The target was the SSB domain of the single-stranded DNA-binding protein from Xanthomonas axonopodis pv. citri.

Target sequence: INKVILVGNLGNDPDTKYTQAGMAITRVSLATTSMRKDRDGNNQERTEWHRVVFFGKLGEIAGEYLRKGSQVYVEGELRYDKYTGQDGVEKYSTDIVANEMQMLG

Starting antibody Fv, numbered sequentially along each chain: VH: QITLKESGPTLVKPTQTLTLTCTFSGFSLSTSSPFDSWIRQPPGKALEWLALIYGSVIKFNNPSLKSRLTVTKDTSKNQVVLTMTNMDPVDTATYYCARDRPKKGFGYWGQGTLVTVSS VL: DIQMTQSPSSLSTSVGDRVTITCRASQGIYRYLAWYQQKPGKAPKLLIYEASNLQSGVASRFSGSGSGTDFTFTISSLQPEDVATYFCQQSARYSDTFGQGTKLEIK

Structure prediction before any mutation:
Amino acid sequence: INKVILVGNLGNDPDTKYTQAGMAITRVSLATTSMRKDRDGNNQERTEWHRVVFFGKLGEIAGEYLRKGSQVYVEGELRYDKYTGQDGVEKYSTDIVANEMQMLG
Amino acid sequence: QITLKESGPTLVKPTQTLTLTCTFSGFSLSTSSPFDSWIRQPPGKALEWLALIYGSVIKFNNPSLKSRLTVTKDTSKNQVVLTMTNMDPVDTATYYCARDRPKKGFGYWGQGTLVTVSS
Amino acid sequence: DIQMTQSPSSLSTSVGDRVTITCRASQGIYRYLAWYQQKPGKAPKLLIYEASNLQSGVASRFSGSGSGTDFTFTISSLQPEDVATYFCQQSARYSDTFGQGTKLEIK
């Protein structure tokens, strides 16, 4: 099973592009915040940033409806990619390919 | 196992507002949010998409009909409602509600209701 | 708006014949195309989704192919119950658009 479920807030406006074949690709950065205690017992907020991508009709819808600060529920799956950076070093990325979205709020 | 049924008036006078209700019954094994859409078909002509609602709050209307359309969804009643203002004889058509799953097309359709606009 | 153009607009052929209907999109829609069958007085019935996937419960004589802008729907051996209007639909955009339809009749 490859399933990710997130509830969080967008860090910026969506970035929507179209392939030559006509598939919409919308990327967002989604923040989730949790509360953890440090070694001294003090509450610390920890924010994790997730790269979320939407394809096709859902991608177009996400690009039209979501904005910086939007609170959303996302279901999807993990996708890992390897690429060569500008410095010639192989790098890895992790994307969450969304299959479902719900606006909260 | 899900069925859809359109309800509302079948005769409307020009300039009046049309309200159609799509009622869903039965059960689905999927918990995914659907695309619920209104689609019409004038006699002998192509289908025309009118509006969609994804989940309960994300809505889009056909740009050619602009602000004439309002779509709402009441999940507690299993209903999707279309309101179309300022009806004209050219709006005479069979109106369908339909449910689409992402990437799978409209697999569920109501039987349709013919709405005639005439004085 | 993405325009969907079907060809032919009507077709008359014999039981057992192979039927081919084409659909062209005015711009690329990847594989986000569906085919429907509609009989008089009835709602459309989904046959093919995502260009080539057969909907559950649909006979295997129906098939689809294509990507980008050019798509083909095929009935391998026409049956009497296949008399209907067939049309394509793009779902690459939230503003769904449909082909004008192909009326299929038996000689």
């Amino acid at each position: 099973i490859n399933k990710v479920i997130l509830v969080g807030n967008l860090g910026n406006d969506p970035d929507t592009k179209y392939t030559q074949a006509g598939m919409a690709i919308t990327r967002v950065s989604l923040a989730t915040t949790s509360m953890r205690k440090d070694r001294d017992g003090n509450n610390q907020e920890r924010t994790e940033w997730h790269r979320v991508v939407f394809f096709g009709k859902l991608g177009e819808i996400a690009g039209e409806y979501l904005r910086k600060g939007s609170q959303v529920y996302v279901e999807g799956e993990l996708r890992y990619d390897k690429y060569t950076g500008q410095d010639g070093v192989e790098k890895y990325s992790t994307d969450i390919v969304a299959n479902e979205m719900q606006m909260l709020g | 196992q899900i069925t859809l049924k359109e309800s509302g008036p079948t005769l409307v006078k020009p300039t009046q507002t049309l309200t159609l209700t799509c009622t869903f019954s039965g059960f689905s094994l999927s918990t995914s949010s659907p695309f619920d859409s209104w689609i019409r078909q004038p006699p002998g002509k192509a289908l025309e998409w009118l509006a969609l609602i994804y989940g309960s709050v994300i809505k889009f209307n056909n740009p050619s009909l602009k602000s004439r359309l309002t779509v709402t969804k009441d999940t507690s009643k299993n209903q999707v409602v279309l309101t179309m203002t300022n009806m004209d004889p050219v709006d005479t058509a069979t109106y369908y509600c339909a449910r689409d799953r992402p990437k799978k097309g409209f697999g569920y359709w109501g039987q349709g209701t013919l709405v005639t606009v005439s004085s | 708006d993405i325009q969907m153009t079907q060809s032919p607009s009507s077709l008359s052929t014999s039981v057992g014949d192979r039927v081919t209907i084409t659909c062209r999109a005015s711009q690329g829609i990847y594989r986000y195309l569906a085919w429907y069958q509609q009989k008089p007085g009835k709602a459309p019935k989904l046959l093919i989704y995502e260009a080539s996937n057969l909907q559950s419960g649909v006979a295997s004589r129906f098939s689809g192919s294509g990507s980008g802008t050019d798509f083909t729907f095929t009935i391998s051996s026409l049956q009497p119950e296949d008399v209907a209007t067939y049309f394509c639909q793009q779902s690459a955009r939230y503003s769904d658009t449909f082909g004008q339809g192909t009326k299929l009749e038996i000689k």

All structures and effects described here came from computation, not from experiment.

## Candidate 1

H:F60Y + H:K103R + L:Y94V left predicted affinity about where it started (H: and L: mark the heavy and light chains; unprefixed residues are the target's). H:Tyr60 kept the ring's contacts with Ile61, Glu64 and Tyr65 on a target helix and added a hydrogen bond to Glu64. L:Val94 still met Ile61 but lost its hold on Glu60, so gain and loss may have cancelled. H:Arg103 made no lasting contact. The starting design remained the current lead.

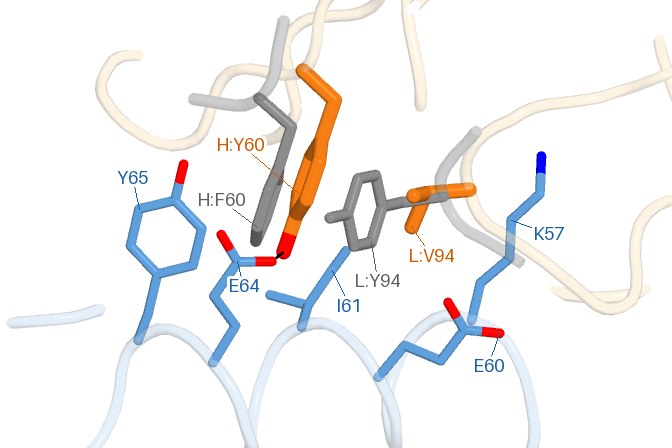
H:F60Y and L:Y94V near Glu60, Ile61 and Glu64, with old side chains in gray, new ones in orange and target residues in blue. These views use one predicted model apiece and draw its polar contacts as dashes; only those that persist from model to model count as bonds in the text.

## Candidate 2

With H:F60Y + L:S91D + L:A92V + L:Y94V, predicted affinity rose. In CDR-L3, L:Asp91 formed a salt bridge with Lys57, which serine had only grazed, while L:Val92 lay against Met23 and made a backbone hydrogen bond with Lys57. H:Tyr60 again bonded to Glu64, and this time L:Val94 retained Glu60. Comparison with candidate 1 pointed to the substitutions at L:91 and L:92, without separating them. All four were carried forward in the new lead.

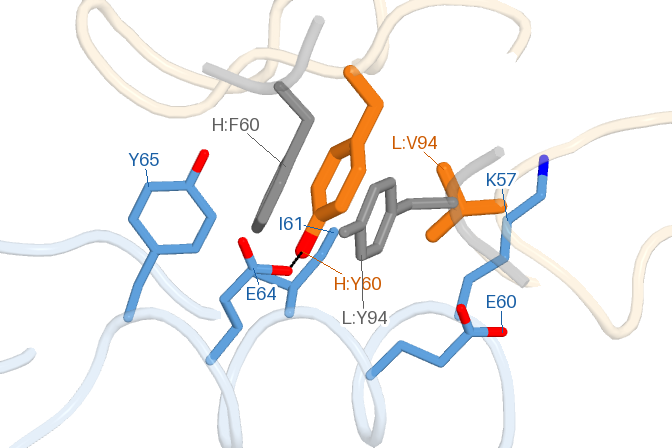
H:F60Y and L:Y94V with Lys57, Glu60, Ile61, Glu64 and Tyr65.

## Candidate 3

H:S33G + H:Y60F underperformed the current lead in silico. Glycine in CDR-H1 gave up most of the serine's contact with Glu100, and H:Phe60, lacking a hydroxyl, could not bond to Glu64. Either loss could have outweighed a new hydrogen bond from H:Ser32 to Gln102.

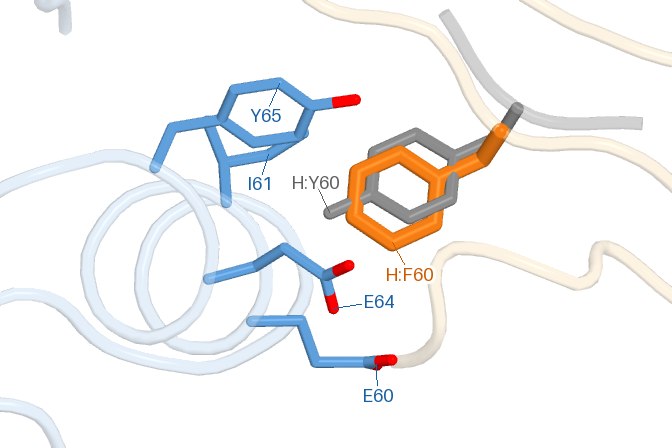
H:Y60F beside Ile61, Glu64 and Tyr65.

## Candidate 4

The pair H:S33N + L:V92Y was predicted to bind worse. Both new residues gained hydrogen bonds to the target backbone, H:Asn33 at Met101 and L:Tyr92 at Met23. However, L:Tyr32 lost Met23, H:Phe35 lost Lys57, and L:Tyr30 no longer bonded to Thr19. The larger side chains may have made their contacts at the expense of established ones.

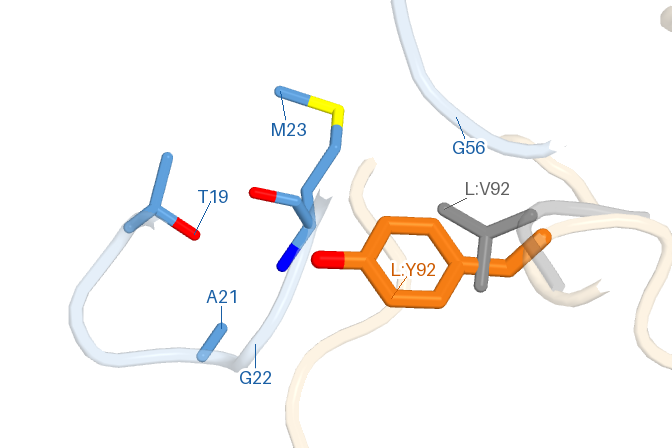
L:V92Y near Gly22, Met23 and Gly56.

## Candidate 5

On substitution with H:S33H + L:V94E + L:D96E, predicted affinity fell sharply. The complex could not be modelled reliably, so the new contacts were unknown. L:Val94 had rested against Lys57, Glu60 and Ile61, and one plausible cost was placing a carboxylate beside the acidic Glu60 and the nonpolar Ile61.

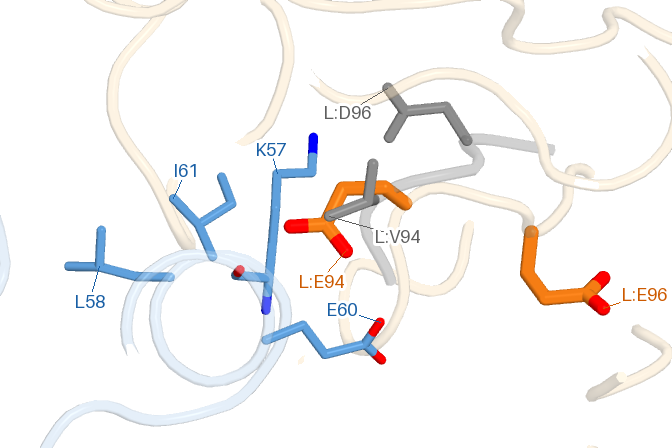
L:V94E and L:D96E with Lys57, Glu60 and Ile61.

## Candidate 6

H:S56K + H:P102L + H:K104R + L:R93S came out roughly level with the current lead in the prediction. H:Leu102 kept the proline's contact with Leu58 and also reached Asn99, whereas L:Ser93 offered Glu60 a hydrogen bond in place of a salt bridge. These changes may have offset each other, since neither H:56 nor H:104 engaged the target steadily before or after. The lead was unchanged.

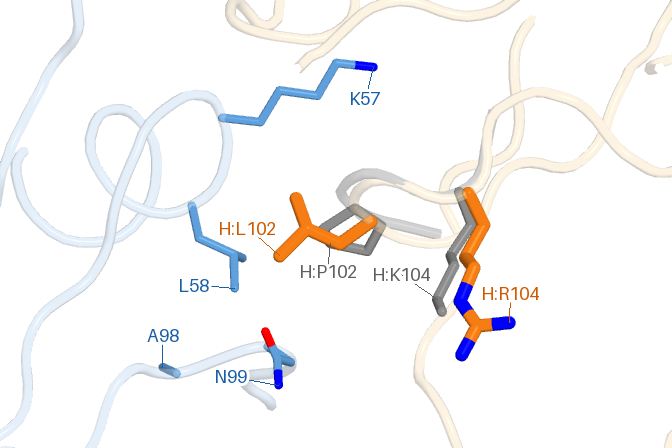
H:P102L and H:K104R with Lys57, Leu58 and Asn99.

## Candidate 7

For L:V92A + L:R93Y + L:V94Y + L:D96T, predicted affinity was lower. CDR-L3 lost the salt bridges from L:Arg93 to Glu60 and from L:Asp96 to Lys57, along with the valines' nonpolar contacts at Met23 and Ile61. L:Tyr93 instead bonded to the backbone of Ala21 and Met23. With so much of the loop altered, no single substitution could be blamed.

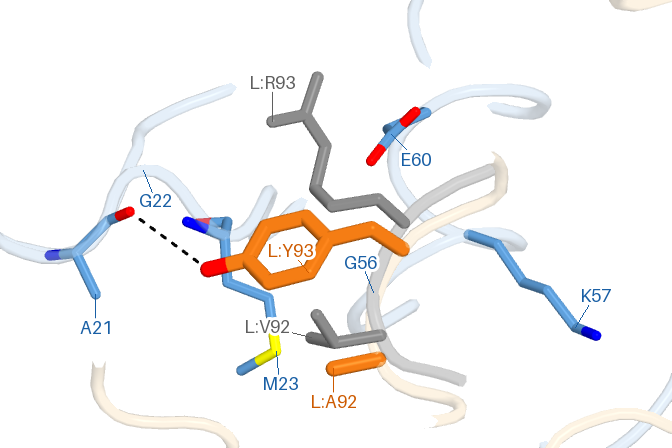
L:R93Y and L:V92A near Ala21, Met23, Lys57 and Glu60.

## Candidate 8

H:Y60F + H:R101K came out behind in the prediction. The hydrogen bond to Glu64 disappeared, and H:Lys101 only brushed Glu100, with which the arginine had formed a salt bridge. Lysine preserves the charge but lacks the reach and broad hydrogen-bonding edge of arginine, so both conservative changes may have carried a cost.

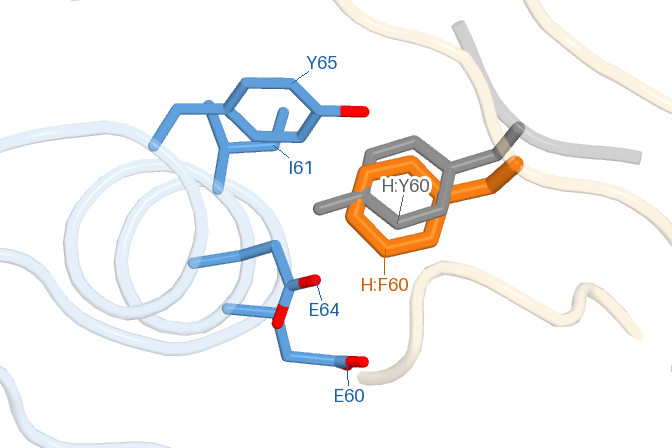
H:Y60F with Glu60, Ile61, Glu64 and Tyr65.

## Candidate 9

H:S32T + L:Y30F + L:Y32V made little difference to predicted affinity and was not retained. H:Thr32 settled against Tyr73 and Gln102, where serine had made only glancing contact with the target. In CDR-L1, L:Phe30 stayed on Thr19 and Met23 but lost the hydrogen bond to Thr19, and L:Val32 fell short of Met23. The heavy chain's gain may have balanced the light chain's losses.

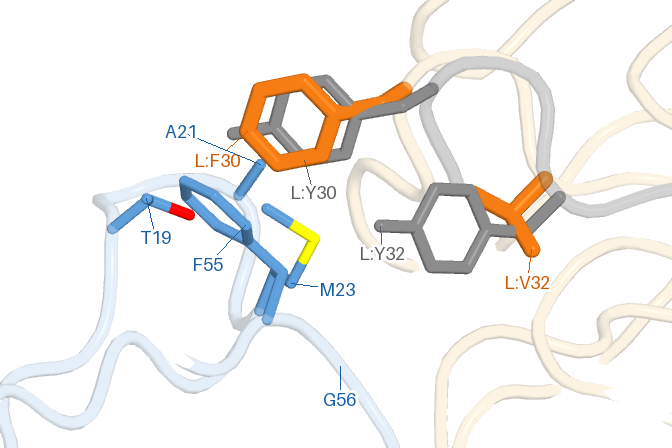
L:Y30F and L:Y32V near Thr19, Ala21 and Met23.

## Candidate 10

H:T31S + L:V92A + L:R93Y + L:V94Y was predicted to bind far worse. L:Ala92 lost Met23, L:Tyr93 touched Glu60 but could not pair with its charge, and L:Tyr94 scarcely met the helix against which valine had fitted. Position H:31 stayed peripheral. Candidate 7 shared these light-chain substitutions, which suggested that together they suited this surface poorly.

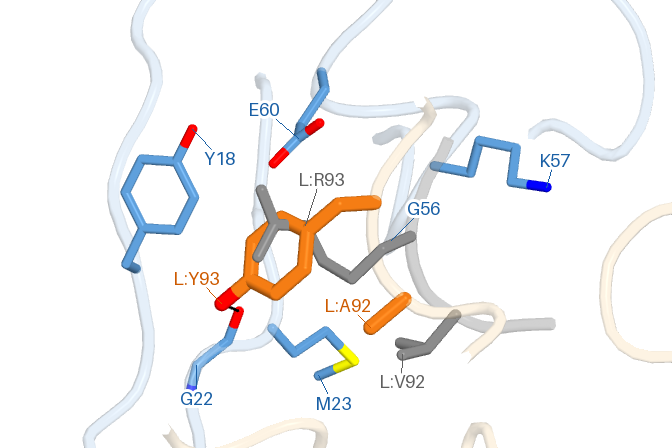
L:R93Y and L:V92A with Gly22, Met23, Lys57 and Glu60.

## Candidate 11

H:P34V + H:D100E outperformed the current lead in silico and replaced it. H:Glu100 in CDR-H3 kept the aspartate's salt bridge with Lys57, and H:Val34, like the proline, had no stable target contact. Elsewhere, H:Lys103 gained a hydrogen bond to Asn99 while L:Tyr30 lost its bond to Thr19. A longer acid or a freer CDR-H1 backbone might have helped, but the contacts gave no clear explanation.

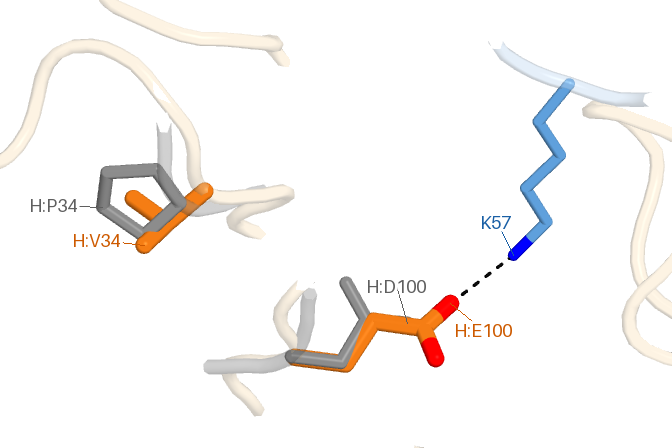
H:D100E and H:P34V shown with Lys57.

## Candidate 12

With H:P102L + H:K103R + L:R31N, predicted affinity was higher, and all three entered the lead. H:Leu102 spanned Leu58 and Asn99, H:Arg103 gave up the lysine's bond to Asn99, and L:31 remained out of steady contact, although neighbouring L:Tyr30 regained its bond to Thr19. The leucine's added surface was a plausible contributor, perhaps masked in candidate 6 by the accompanying substitutions.

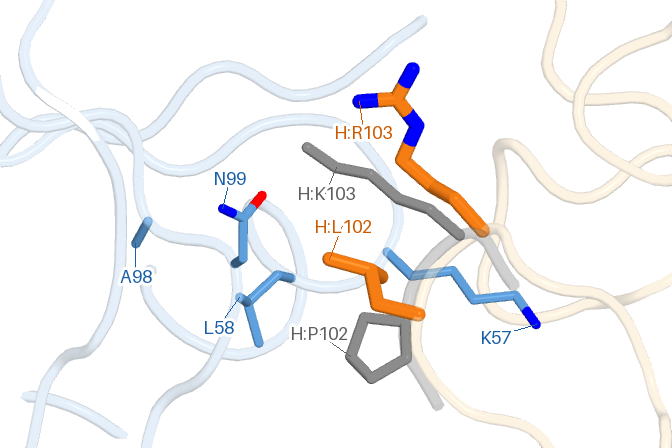
H:P102L and H:K103R with Leu58, Ala98 and Asn99.

## Candidate 13

After H:D36V + H:Y60F + L:R93S, predicted affinity fell. H:Phe60 lacked the bond to Glu64, and L:Ser93 reduced the salt bridge with Glu60 to a hydrogen bond. Poorer pairing with these helix glutamates was one possible cause. Position H:36 made no regular target contact in either form, though an effect within the antibody could not be excluded.

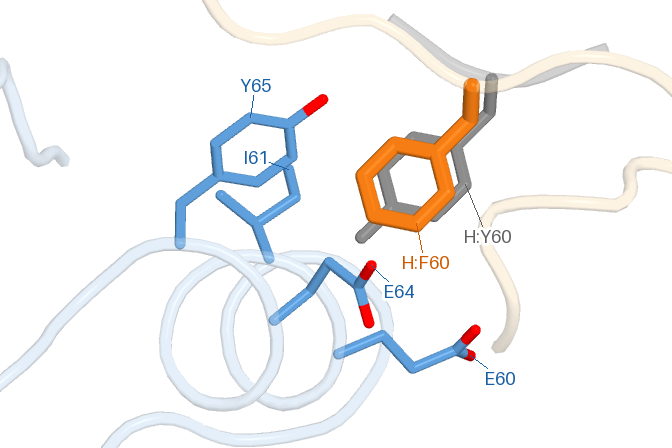
H:Y60F alongside Glu60, Glu64 and Tyr65.

## Candidate 14

The single substitution L:D96T came out ahead in the prediction and was carried forward. It removed a salt bridge with Lys57, and threonine made no steady contact in its place. H:Leu102 now lay against Lys57, while L:Arg93 left Glu60 for the backbone of Gly22. Because L:Asp91 and H:Glu100 already paired with Lys57, another carboxylate may have cost more in desolvation and repulsion than it returned.

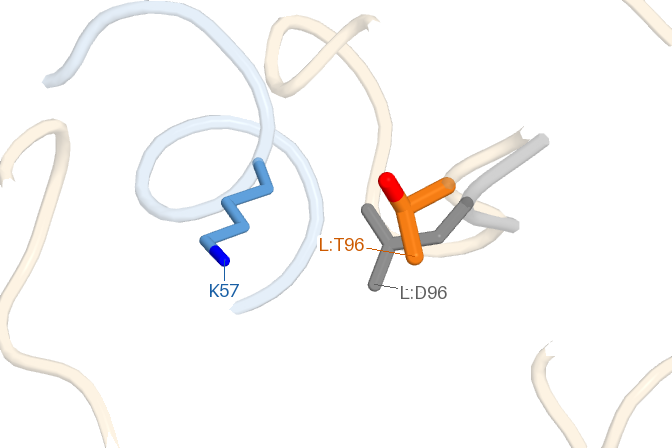
L:D96T shown with Lys57.

## Candidate 15

H:S33G + H:F35L + H:Y60F underperformed in silico. H:Gly33 held Glu100 only through its backbone, H:Leu35 hardly reached Lys57 and Ile61, where the aromatic ring had rested, and H:Phe60 lost the bond to Glu64. The salt bridge from H:Arg101 to Glu100 also vanished. Each substitution trimmed a contacting side chain, so the cost may have been shared.

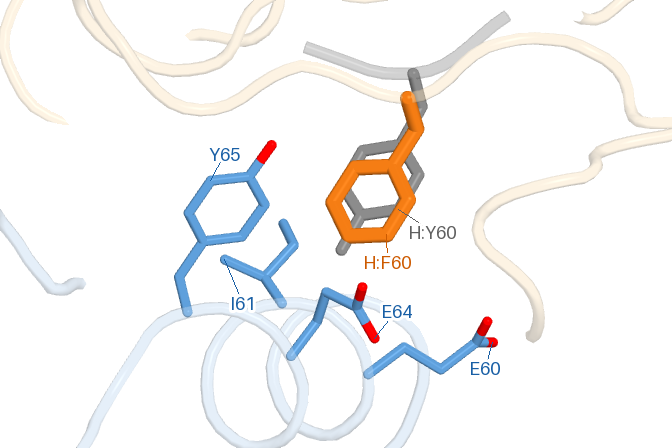
H:Y60F near Ile61, Glu64 and Tyr65.

## Candidate 16

For H:I58Y + L:G28Y, predicted affinity was much lower. H:Tyr58 in CDR-H2 kept the isoleucine's contacts with Ile61, Tyr65 and Met103 and added a bond to the Met103 backbone. L:Tyr28, like glycine, only skimmed Ala21, but nearby L:Tyr30 lost Thr19. These changes hardly explained so large a fall; crowding at H:58 or strain from replacing a loop glycine remained conjectures.

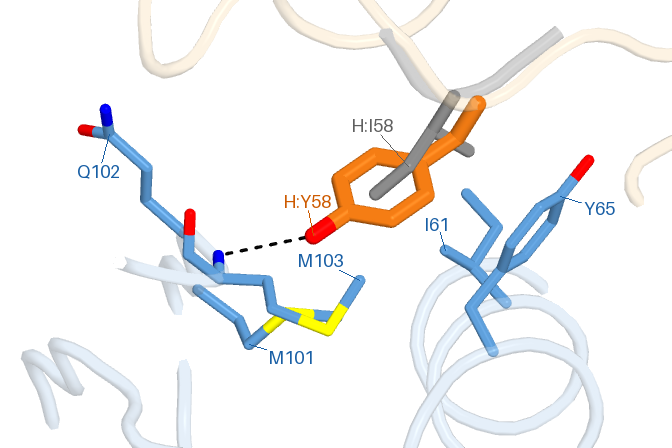
H:I58Y with Ile61, Tyr65 and Met103.

## Candidate 17

L:R93N was predicted to bind about as well as the current lead, which stayed in place. Asparagine lay against Glu60 instead of bonding to the Gly22 backbone. This isolated change suggested that, in this lead, the arginine's charge and length were dispensable.

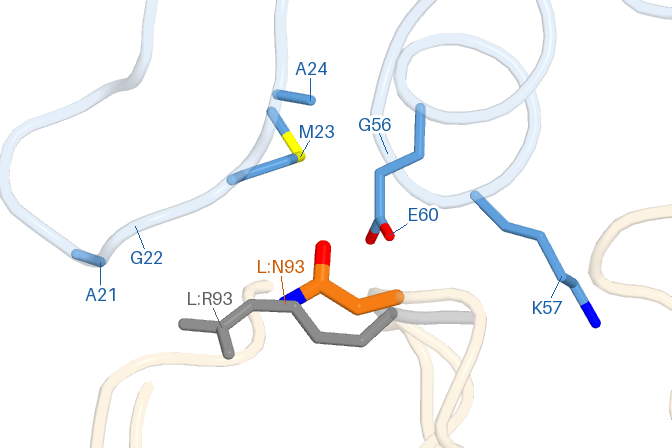
L:R93N near Gly22, Met23 and Glu60.

## Candidate 18

H:Y60F + H:K104R + L:V94Y roughly matched the current lead in silico and was not adopted. The bond to Glu64 was lost again, and H:Arg104 found no steady partner. L:Tyr94 gave up Ile61 but, unlike in candidates 7 and 10, kept both close contact with Lys57 and the backbone bond to Glu60. Neither H:Tyr60 nor L:Val94 therefore appeared essential in every setting.

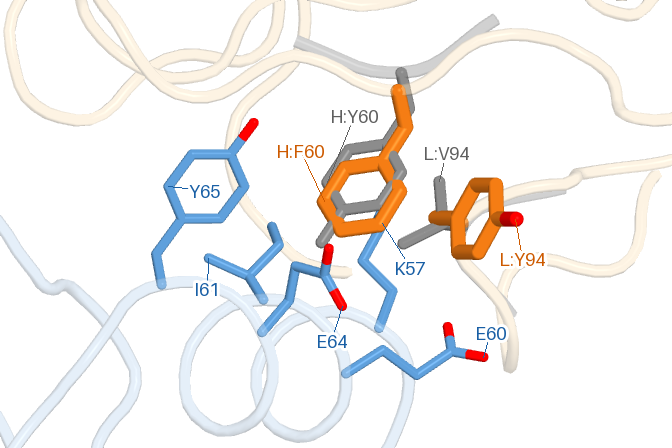
H:Y60F and L:V94Y with Lys57, Glu60, Ile61 and Glu64.

## Candidate 19

H:R101G alone came out behind in the prediction. Removing the side chain abolished the salt bridge with Glu100, and new contacts elsewhere, including H:Ser33 with Gln102, did not compensate. Together with candidate 8, this supported a role for the arginine's ion pair, although glycine may also have loosened CDR-H3.

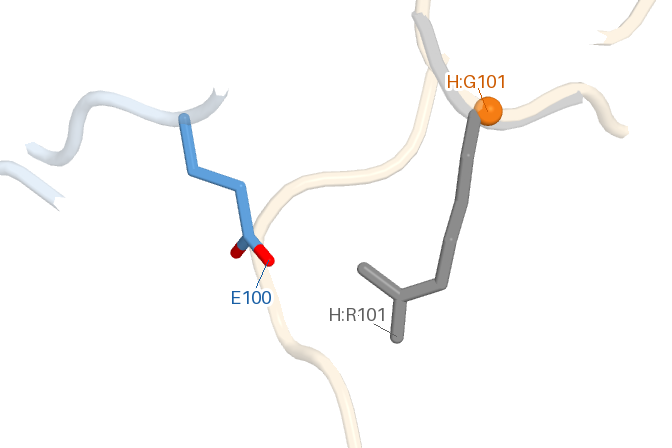
H:R101G shown with target Glu100.

## The resulting design

The best design was candidate 14, with a confidently modelled interface and a predicted affinity far higher than at the start. It carried H:P34V + H:F60Y + H:D100E + H:P102L + H:K103R and L:R31N + L:S91D + L:A92V + L:Y94V + L:D96T.

Final sequence: VH: QITLKESGPTLVKPTQTLTLTCTFSGFSLSTSSVFDSWIRQPPGKALEWLALIYGSVIKYNNPSLKSRLTVTKDTSKNQVVLTMTNMDPVDTATYYCARERLRKGFGYWGQGTLVTVSS VL: DIQMTQSPSSLSTSVGDRVTITCRASQGIYNYLAWYQQKPGKAPKLLIYEASNLQSGVASRFSGSGSGTDFTFTISSLQPEDVATYFCQQDVRVSTTFGQGTKLEIK

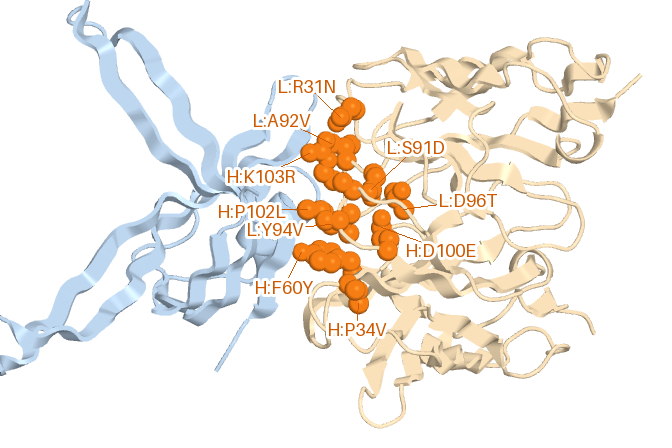
The whole final complex, with the target in pale blue, the binder in pale orange and side chains that differ from the start as orange spheres.

## What the target favored

The predictions favored a binder organized around Lys57, with acids at H:100 and L:91 meeting its charge and nonpolar H:Phe35, H:Leu102 and L:Val94 alongside it. Once those acids were present, neutral threonine was preferred to a further acid at L:96. Target Glu100 was best served by arginine at H:101, with H:Ser33 as a hydrogen-bonding partner. The preferences at L:96 and H:101 rested on single substitutions; most others were inferred from combinations.

Around these charges, the favored design covered Leu58, Ile61, Tyr65 and Met103 with the aromatic and branched side chains of H:Tyr54, H:Ile58 and H:Tyr60. Tyrosine at H:60, which also bonded to Glu64, generally fared better than phenylalanine, though it was never tested alone. On the light-chain side, L:Tyr30, L:Tyr32 and L:Val92 met Met23, the CDR-L3 backbone bonded to Lys57 and Glu60, and L:93 tolerated asparagine.

The predictions disfavored combinations that placed an acid at L:94 near Glu60, trimmed H:Ser33 or H:Phe35, or introduced tyrosine at L:92, at L:93, or at H:58 together with L:28. An added hydrogen bond or salt bridge did not by itself ensure higher predicted affinity; its value appeared to depend on the contacts and charges already around it.